# Fitting a nanobody to a DUF2019 domain

How can one binder satisfy a mostly helical surface where oily and aromatic side chains lie among acids and amides? Covering the greasy groups is favorable, but polar groups that lose their water need new partners. That is the problem posed by this site on a DUF2019 domain-containing protein from Bacillales.

Target: MEINNLVENCIKSAIEFGVATYEAGESARKRNHLYDKNFKNFKTLKSLGSKGIDELEKLLEHSSDYVKYSAATHLLSVKEEKAKMVLNRLVSKPKGFGFNVDMLIIEWDQGNLREYLG

Starting nanobody: QVQLQESGGGSVQAGGSLTLSCAASGYTSPIYIVGWFRQAPGKENEGVAAINTGTGSTTYADSVKGRFTISRDNAKDTVYLRMNSLKPEDTAIYYCASLTLDPSSGWIIDYWGQGTQVTVSS

Every structure and outcome here is computed, and none has been measured. Numbering runs sequentially along each chain and follows no antibody scheme. Each round modifies the best design so far and is compared with it. Substitutions are always in the binder, whose variable loops are CDR1, CDR2 and CDR3.

## CDR2 and CDR3

Q: Binder Asn52 hydrogen-bonds to target Glu107 and Gln110, and Leu101 rests on target Leu113 and Tyr116. Asp102 and Ile109 graze target Tyr116 and Tyr35, respectively. Does N52L/L101I/D102T/I109D affect binding?

A: It seems to: predicted binding weakens. The variant cannot be placed reliably, so contacts offer no explanation, although leucine cannot make asparagine's side-chain hydrogen bonds.

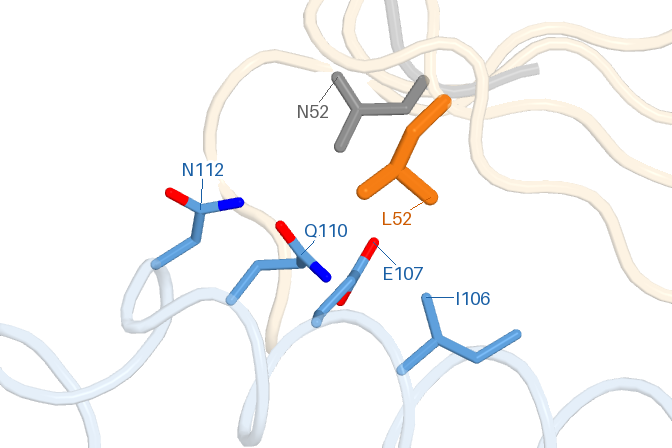
N52L near target Glu107 and Gln110, with the old side chain gray, the new one orange and target residues blue. The close-ups each come from a single predicted structure, whose polar contacts are dashed; the description keeps to bonds found in a majority of the models.

Q: Binder Thr59 contacts target Phe99, and Asp102 grazes target Tyr116. Ile108 meets target Tyr35 and Phe39, while Tyr111 meets target Asn32 and Asp36. If we introduce T59S/D102S/I108Q/Y111A, does binding go down?

A: Yes, it is predicted to drop. Again the binder's placement is uncertain. Losing nonpolar surface may hurt, but no single substitution can be blamed.

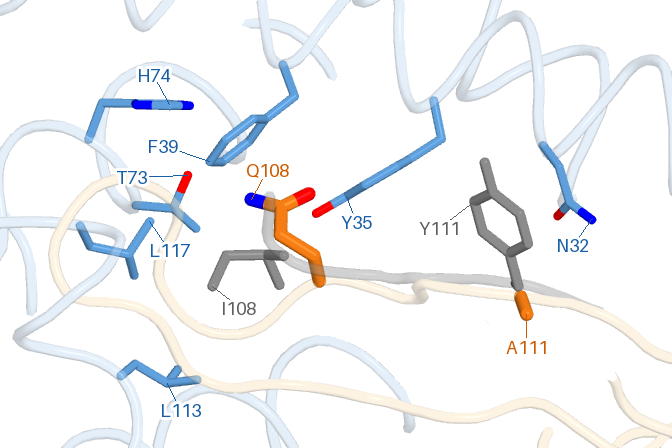
I108Q/Y111A laid onto the earlier pose, near target Asn32, Tyr35 and Phe39.

Q: Binder Gly54 and Ser105 have no lasting contacts, while Ile109 grazes target Tyr35 and Asp110 lies against it. Suppose G54D/S105R/I109S/D110R is introduced. What happens to binding?

A: It is expected to improve greatly, and all four substitutions carry forward. Ser109 hydrogen-bonds to target Asp36 and Arg110 to target Asn100. Arg105 brushes target Asp36, while Asp54 stays free. Better polar pairing plausibly helps, though this round cannot divide the credit.

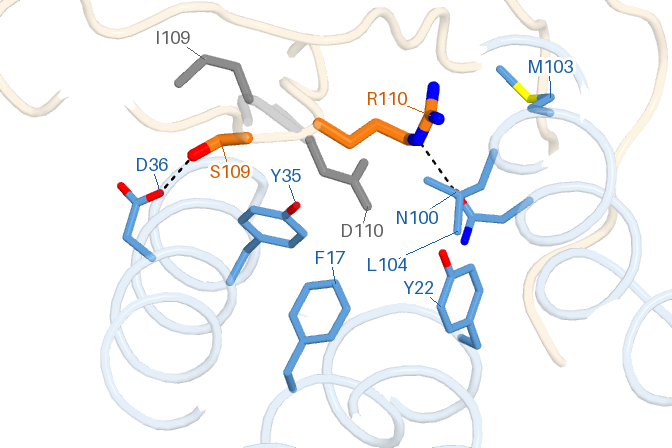
D110R/I109S with target Tyr35, Asp36 and Asn100.

Q: Binder Thr55 only just reaches target Gln110. What does T55Y do to the interaction?

A: It loosens the modelled interaction. The ring settles against target Gln110, and binder Asn52 regains a hydrogen bond to target Glu107, so the contacts do not explain the loss.

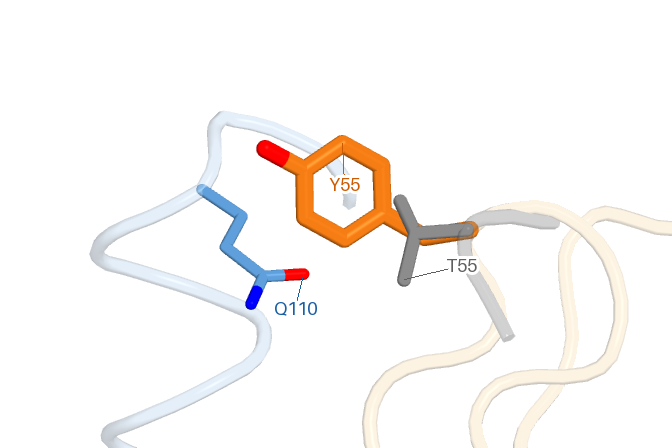
T55Y beside target Gln110, with the old binder laid onto the new pose.

Q: Binder Ile108 now sits against target Leu113 and Tyr116. Could I108D boost binding?

A: No, it is predicted to reduce binding. Asp108 instead meets target Tyr35 and hydrogen-bonds to target Tyr69, while binder Trp107 also changes partners. The new bonds may not repay the cost of shifting the loop and stripping water from a charge.

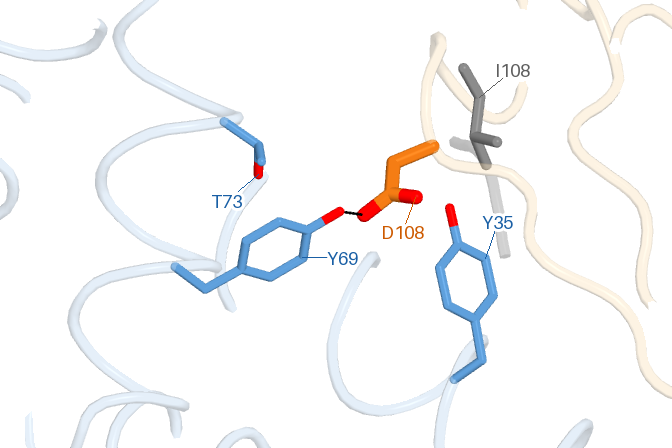
I108D near target Tyr35 and Tyr69, with the old binder laid onto the new pose.

## CDR1 and the helix opposite

Q: Binder Ile33 presses on target Met103, Ile106 and Glu107, with a backbone hydrogen bond to the last. We introduce I33G. What happens to binding?

A: Predicted binding increases, and Gly33 is kept. Glycine itself makes little contact, but binder Tyr32 reaches target Leu113, Asp54 bonds to target Asn112, and Asn52 switches from target Gln110 to Glu107. Removing a side chain may let its neighbors settle better.

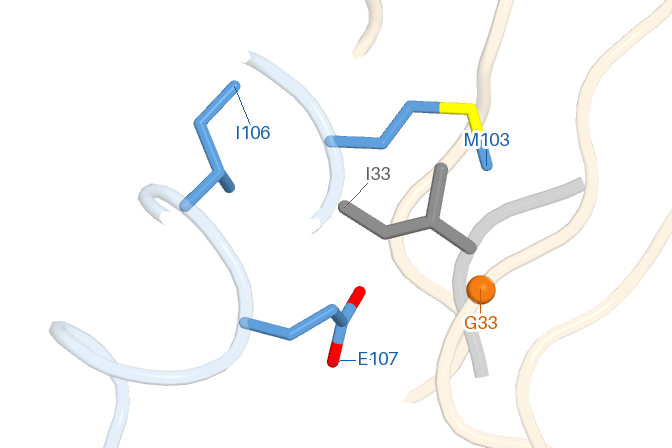
I33G facing target Met103, Ile106 and Glu107.

Q: Binder Gly33 skims target Met103 and Glu107. Does G33R affect binding?

A: It seems to: predicted binding weakens sharply. Arg33 forms a salt bridge with target Glu107, yet binder Tyr32 and Asp54 lose their contacts around target Asn112. An attractive charge pair apparently cannot compensate for bulk here.

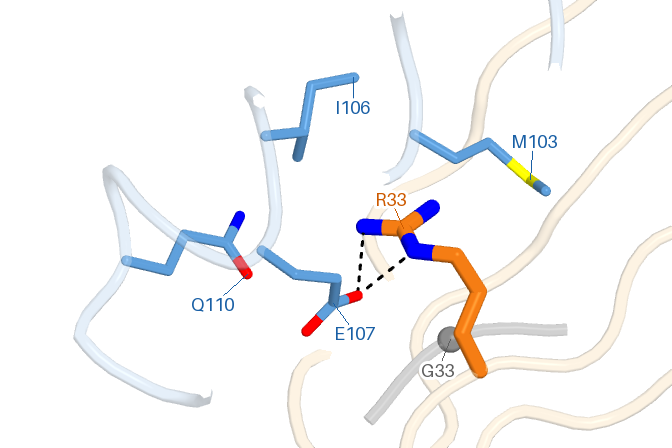
G33R with target Met103, Ile106, Glu107 and Gln110.

Q: Binder Gly33 still skims that helix, Asp54 bonds to target Asn112, Gly106 grazes target Tyr116, and Ser109 engages target Tyr35 and Asp36. If we introduce G33E/D54L/G106D/S109W, does binding go down?

A: Yes, it drops steeply in the prediction. Trp109 reaches target Asn100 and Met103, and Asp106 meets target Phe39. However, Leu54 has no partner, and Glu33 sits near the like charge of target Glu107. Repulsion and crowding may both contribute.

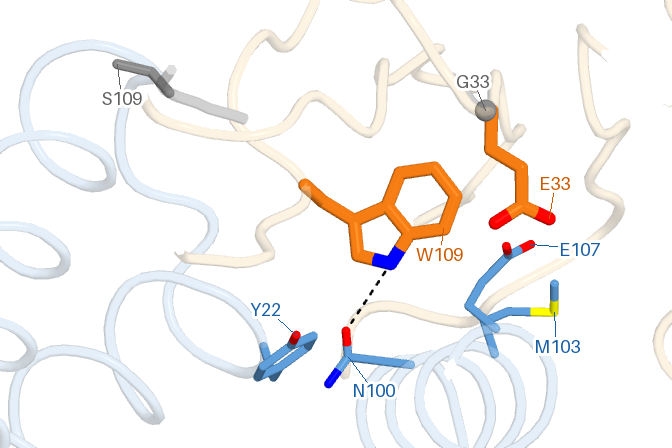
S109W/G33E near target Asn100, Met103 and Glu107, with the old binder laid onto the new pose.

## The ends of CDR3 and neighboring loops

Q: Binder Leu99 nestles against target Leu104 and Leu113. Suppose L99V is introduced. What happens to binding?

A: It is expected to weaken a great deal. Val99 scarcely reaches target Leu113, and binder Tyr32 loses that contact too. Valine is also oily, but seems too short for this patch.

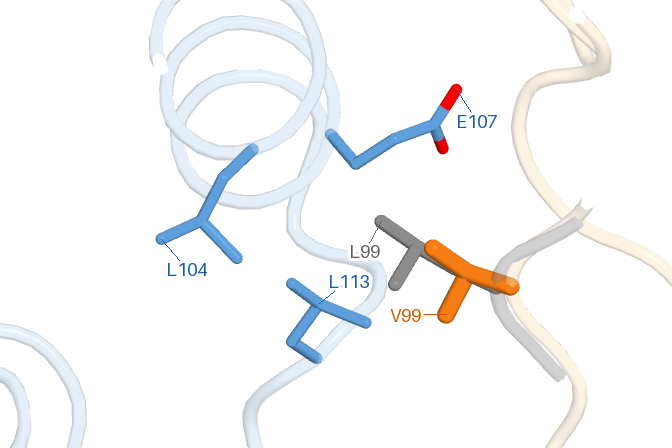
L99V with target Leu104, Glu107 and Leu113.

Q: Binder Tyr32 covers target Asn112 and Leu113, and Asn52 bonds to target Glu107. Ile108 and Tyr111 touch target Tyr116 and Asn32, respectively. What does Y32P/N52D/I108A/Y111D do to the interaction?

A: It greatly loosens the computed interaction. Pro32 retains only target Asn112, Ala108 makes a backbone bond to target Tyr35, and Asp111 hardly reaches its partner. Asp52 lies near target Glu107, so repulsion probably compounds the lost packing.

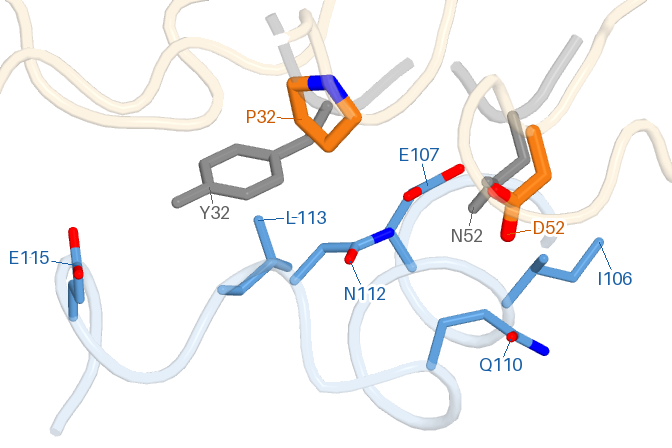
N52D/Y32P near target Glu107, Asn112 and Leu113.

Q: Binder Arg110 lies against target Tyr35 and hydrogen-bonds to target Asn100. Could R110D boost binding?

A: No, predicted binding falls severely. Asp110 keeps target Tyr35 but loses target Asn100, perhaps for lack of reach. This lone reversal suggests that arginine supplies at least part of the third round's gain.

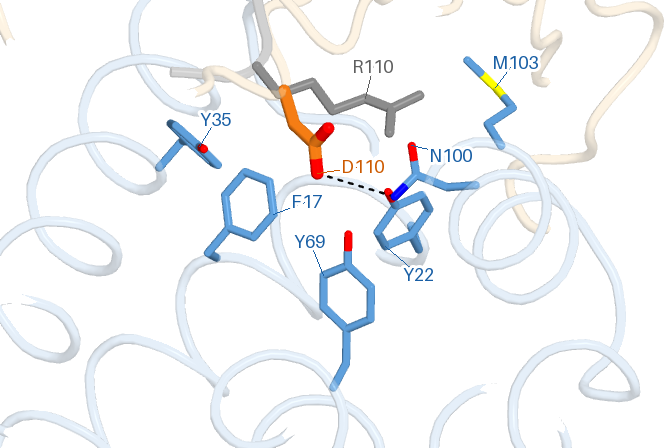
R110D with target Tyr22, Tyr35 and Asn100.

## Around CDR2

Q: Binder Asn52 hydrogen-bonds to target Glu107. We introduce N52S. What happens to binding?

A: Predicted binding increases, so Ser52 carries forward. It bonds to target Gln110, as do binder Thr55 and the backbone of Asp54. The gain may come from how the whole loop sits.

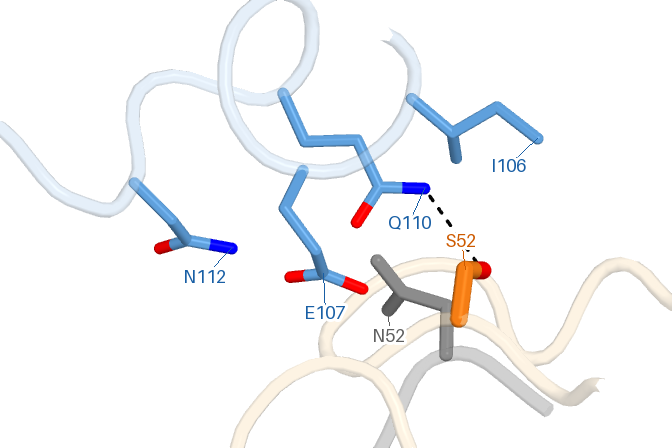
N52S beside target Glu107, Gln110 and Asn112.

Q: Binder Tyr32 covers target Asn112 and Leu113, Ala50 touches target Phe99 and Met103, and Thr55 bonds to target Gln110. Binder Leu99 meets target Leu104, Glu107 and Leu113. Does Y32Q/A50V/T55V/L99F affect binding?

A: It seems to: modelled binding weakens. Val50 keeps the same partners and binder Phe99 adds target Met103, but Gln32 and Val55 disengage and Asp54 loses its hydrogen bonds. Those losses plausibly outweigh the extra packing.

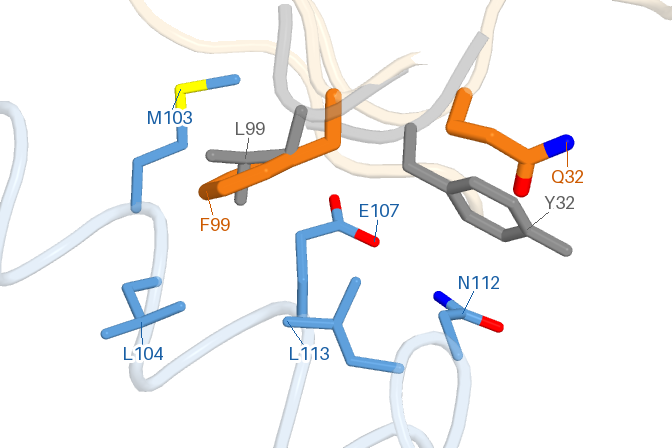
L99F/Y32Q near target Met103, Leu104, Asn112 and Leu113.

Q: Binder Val34 grazes target Met103, and Ser52 bonds to target Gln110. Trp107 and Ile108 rest on target Phe39 and Tyr116, respectively. If we introduce V34I/S52Y/W107P/I108S, does binding go down?

A: No, it is predicted to go up, and all four are kept. Tyr52 lies across target Met103, Ile106 and Glu107, Ile34 remains marginal, and Pro107 and Ser108 have no stable contacts. Aromatic packing on the helix may outweigh what CDR3 gives up, but Tyr52 is not tested alone.

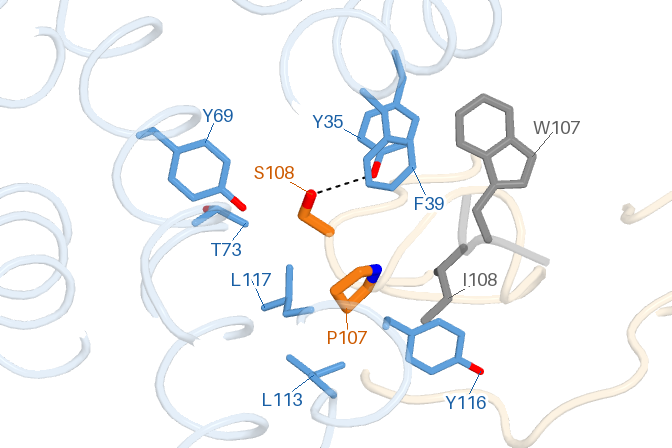
I108S/W107P near target Phe39 and Tyr116, with the old binder laid onto the new pose.

## Where CDR1 and CDR2 meet

Q: Binder Tyr32 now contacts target Glu107, Asn112, Leu113 and Tyr116 and bonds to target Glu115. Tyr52 covers the helix around target Ile106, Gly35 grazes target Met103, and Ser104 is free. Suppose Y32K/G35N/Y52R/S104V is introduced. What happens to binding?

A: It is predicted to weaken markedly. Lys32 keeps only target Glu107 and Asn112, and Arg52 only target Ile106. Asn35 meets target Phe99 and Met103, while Val104 brushes target Tyr116. Despite the nearby acids, flexible positive side chains seem poor replacements for these rings.

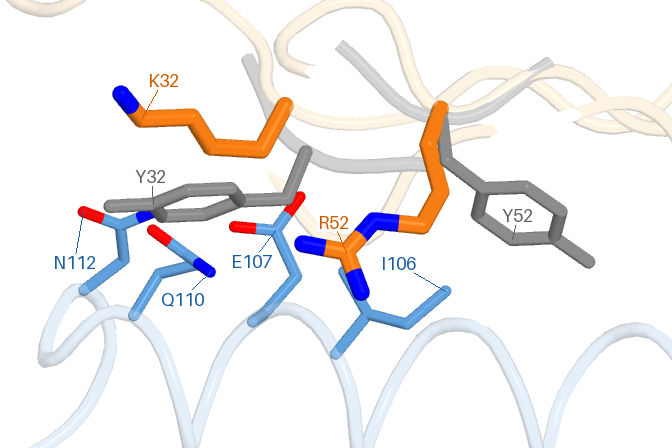
Y32K/Y52R near target Ile106, Glu107 and Asn112, with the old binder laid onto the new pose.

Q: Binder Gly33 now makes a backbone hydrogen bond to target Glu107. What does G33F do to the interaction?

A: It loosens the predicted interaction substantially. Phe33 contacts target Met103 and Glu107, but the backbone bond disappears, and binder Tyr32 loses target Leu113 and Glu115. As with arginine, bulk appears to displace the neighboring ring.

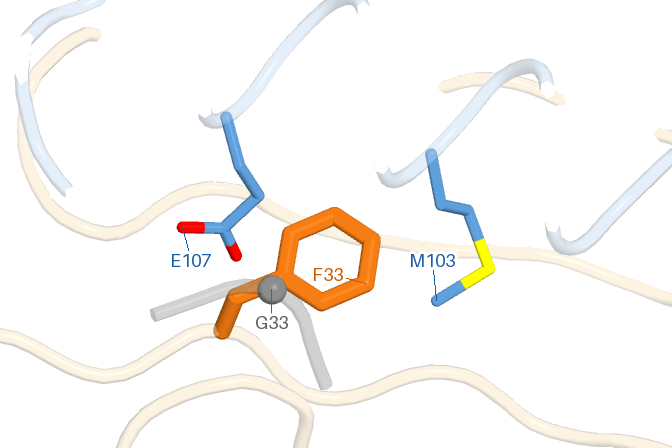
G33F facing target Met103 and Glu107.

Q: Binder Pro30 grazes target Tyr116, Gly33 bonds to target Glu107, Ala50 touches target Phe99 and Met103, and Pro107 is free. Could P30I/G33I/A50Y/P107M boost binding?

A: No, it is expected to reduce binding greatly. Tyr50 adds packing and a hydrogen bond to target Asp102, while Ile30 and Met107 make little or no contact. Ile33 presses on the helix again, and binder Tyr32 loses target Leu113, Glu115 and Tyr116. That fits crowding at position 33, though the other substitutions may contribute.

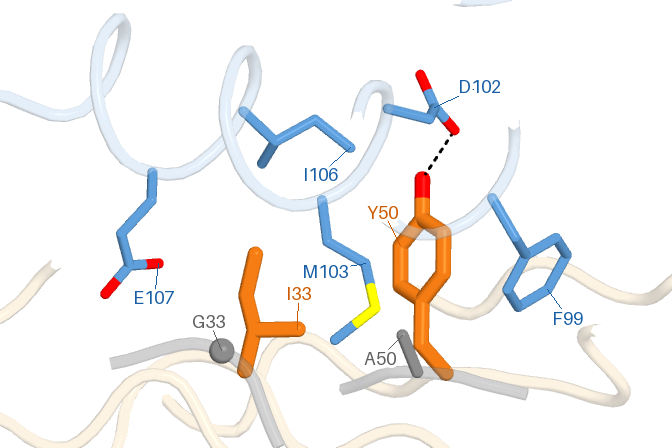
A50Y/G33I with target Phe99, Asp102, Met103 and Glu107.

## The whole interface

The best design overall comes from round 14 and is predicted to bind far better than the start. It carries I33G/V34I/N52Y/G54D/S105R/W107P/I108S/I109S/D110R.

Final nanobody: QVQLQESGGGSVQAGGSLTLSCAASGYTSPIYGIGWFRQAPGKENEGVAAIYTDTGSTTYADSVKGRFTISRDNAKDTVYLRMNSLKPEDTAIYYCASLTLDPSRGPSSRYWGQGTQVTVSS

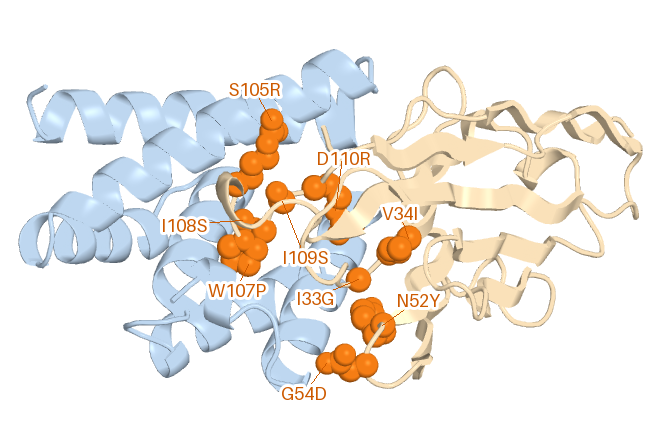
The final complex, with the target pale blue, the binder pale orange and side chains that differ from the start as orange spheres.

What does this target want? The predictions favor a close fit along its helix bearing Met103 and Glu107. Single substitutions support glycine at binder position 33 and leucine over the shorter valine at 99. They also favor arginine over aspartate at 110, although Arg110 is not among the final model's main contacts.

Grouped substitutions suggest, less firmly, tyrosines at binder positions 32 and 52, covering the target around Leu113 and Ile106. Small polar residues at binder positions 54 and 55 supply hydrogen bonds to target Asn112 and Gln110.

The framework also carries part of the interface, though no round tests it. Binder Phe37 rests on target Phe99 and Met103, Asn45 pairs backbones with target Tyr22 and Gly96, Glu46 forms a salt bridge with target Lys95, and Trp112 lies against target Thr21 and Arg31.

The predictions disfavor bulk at binder position 33, tyrosine at 55, aspartate at 108 and, probably, acids facing target Glu107. Above all, they favor side chains that leave room for their neighbors to reach the target.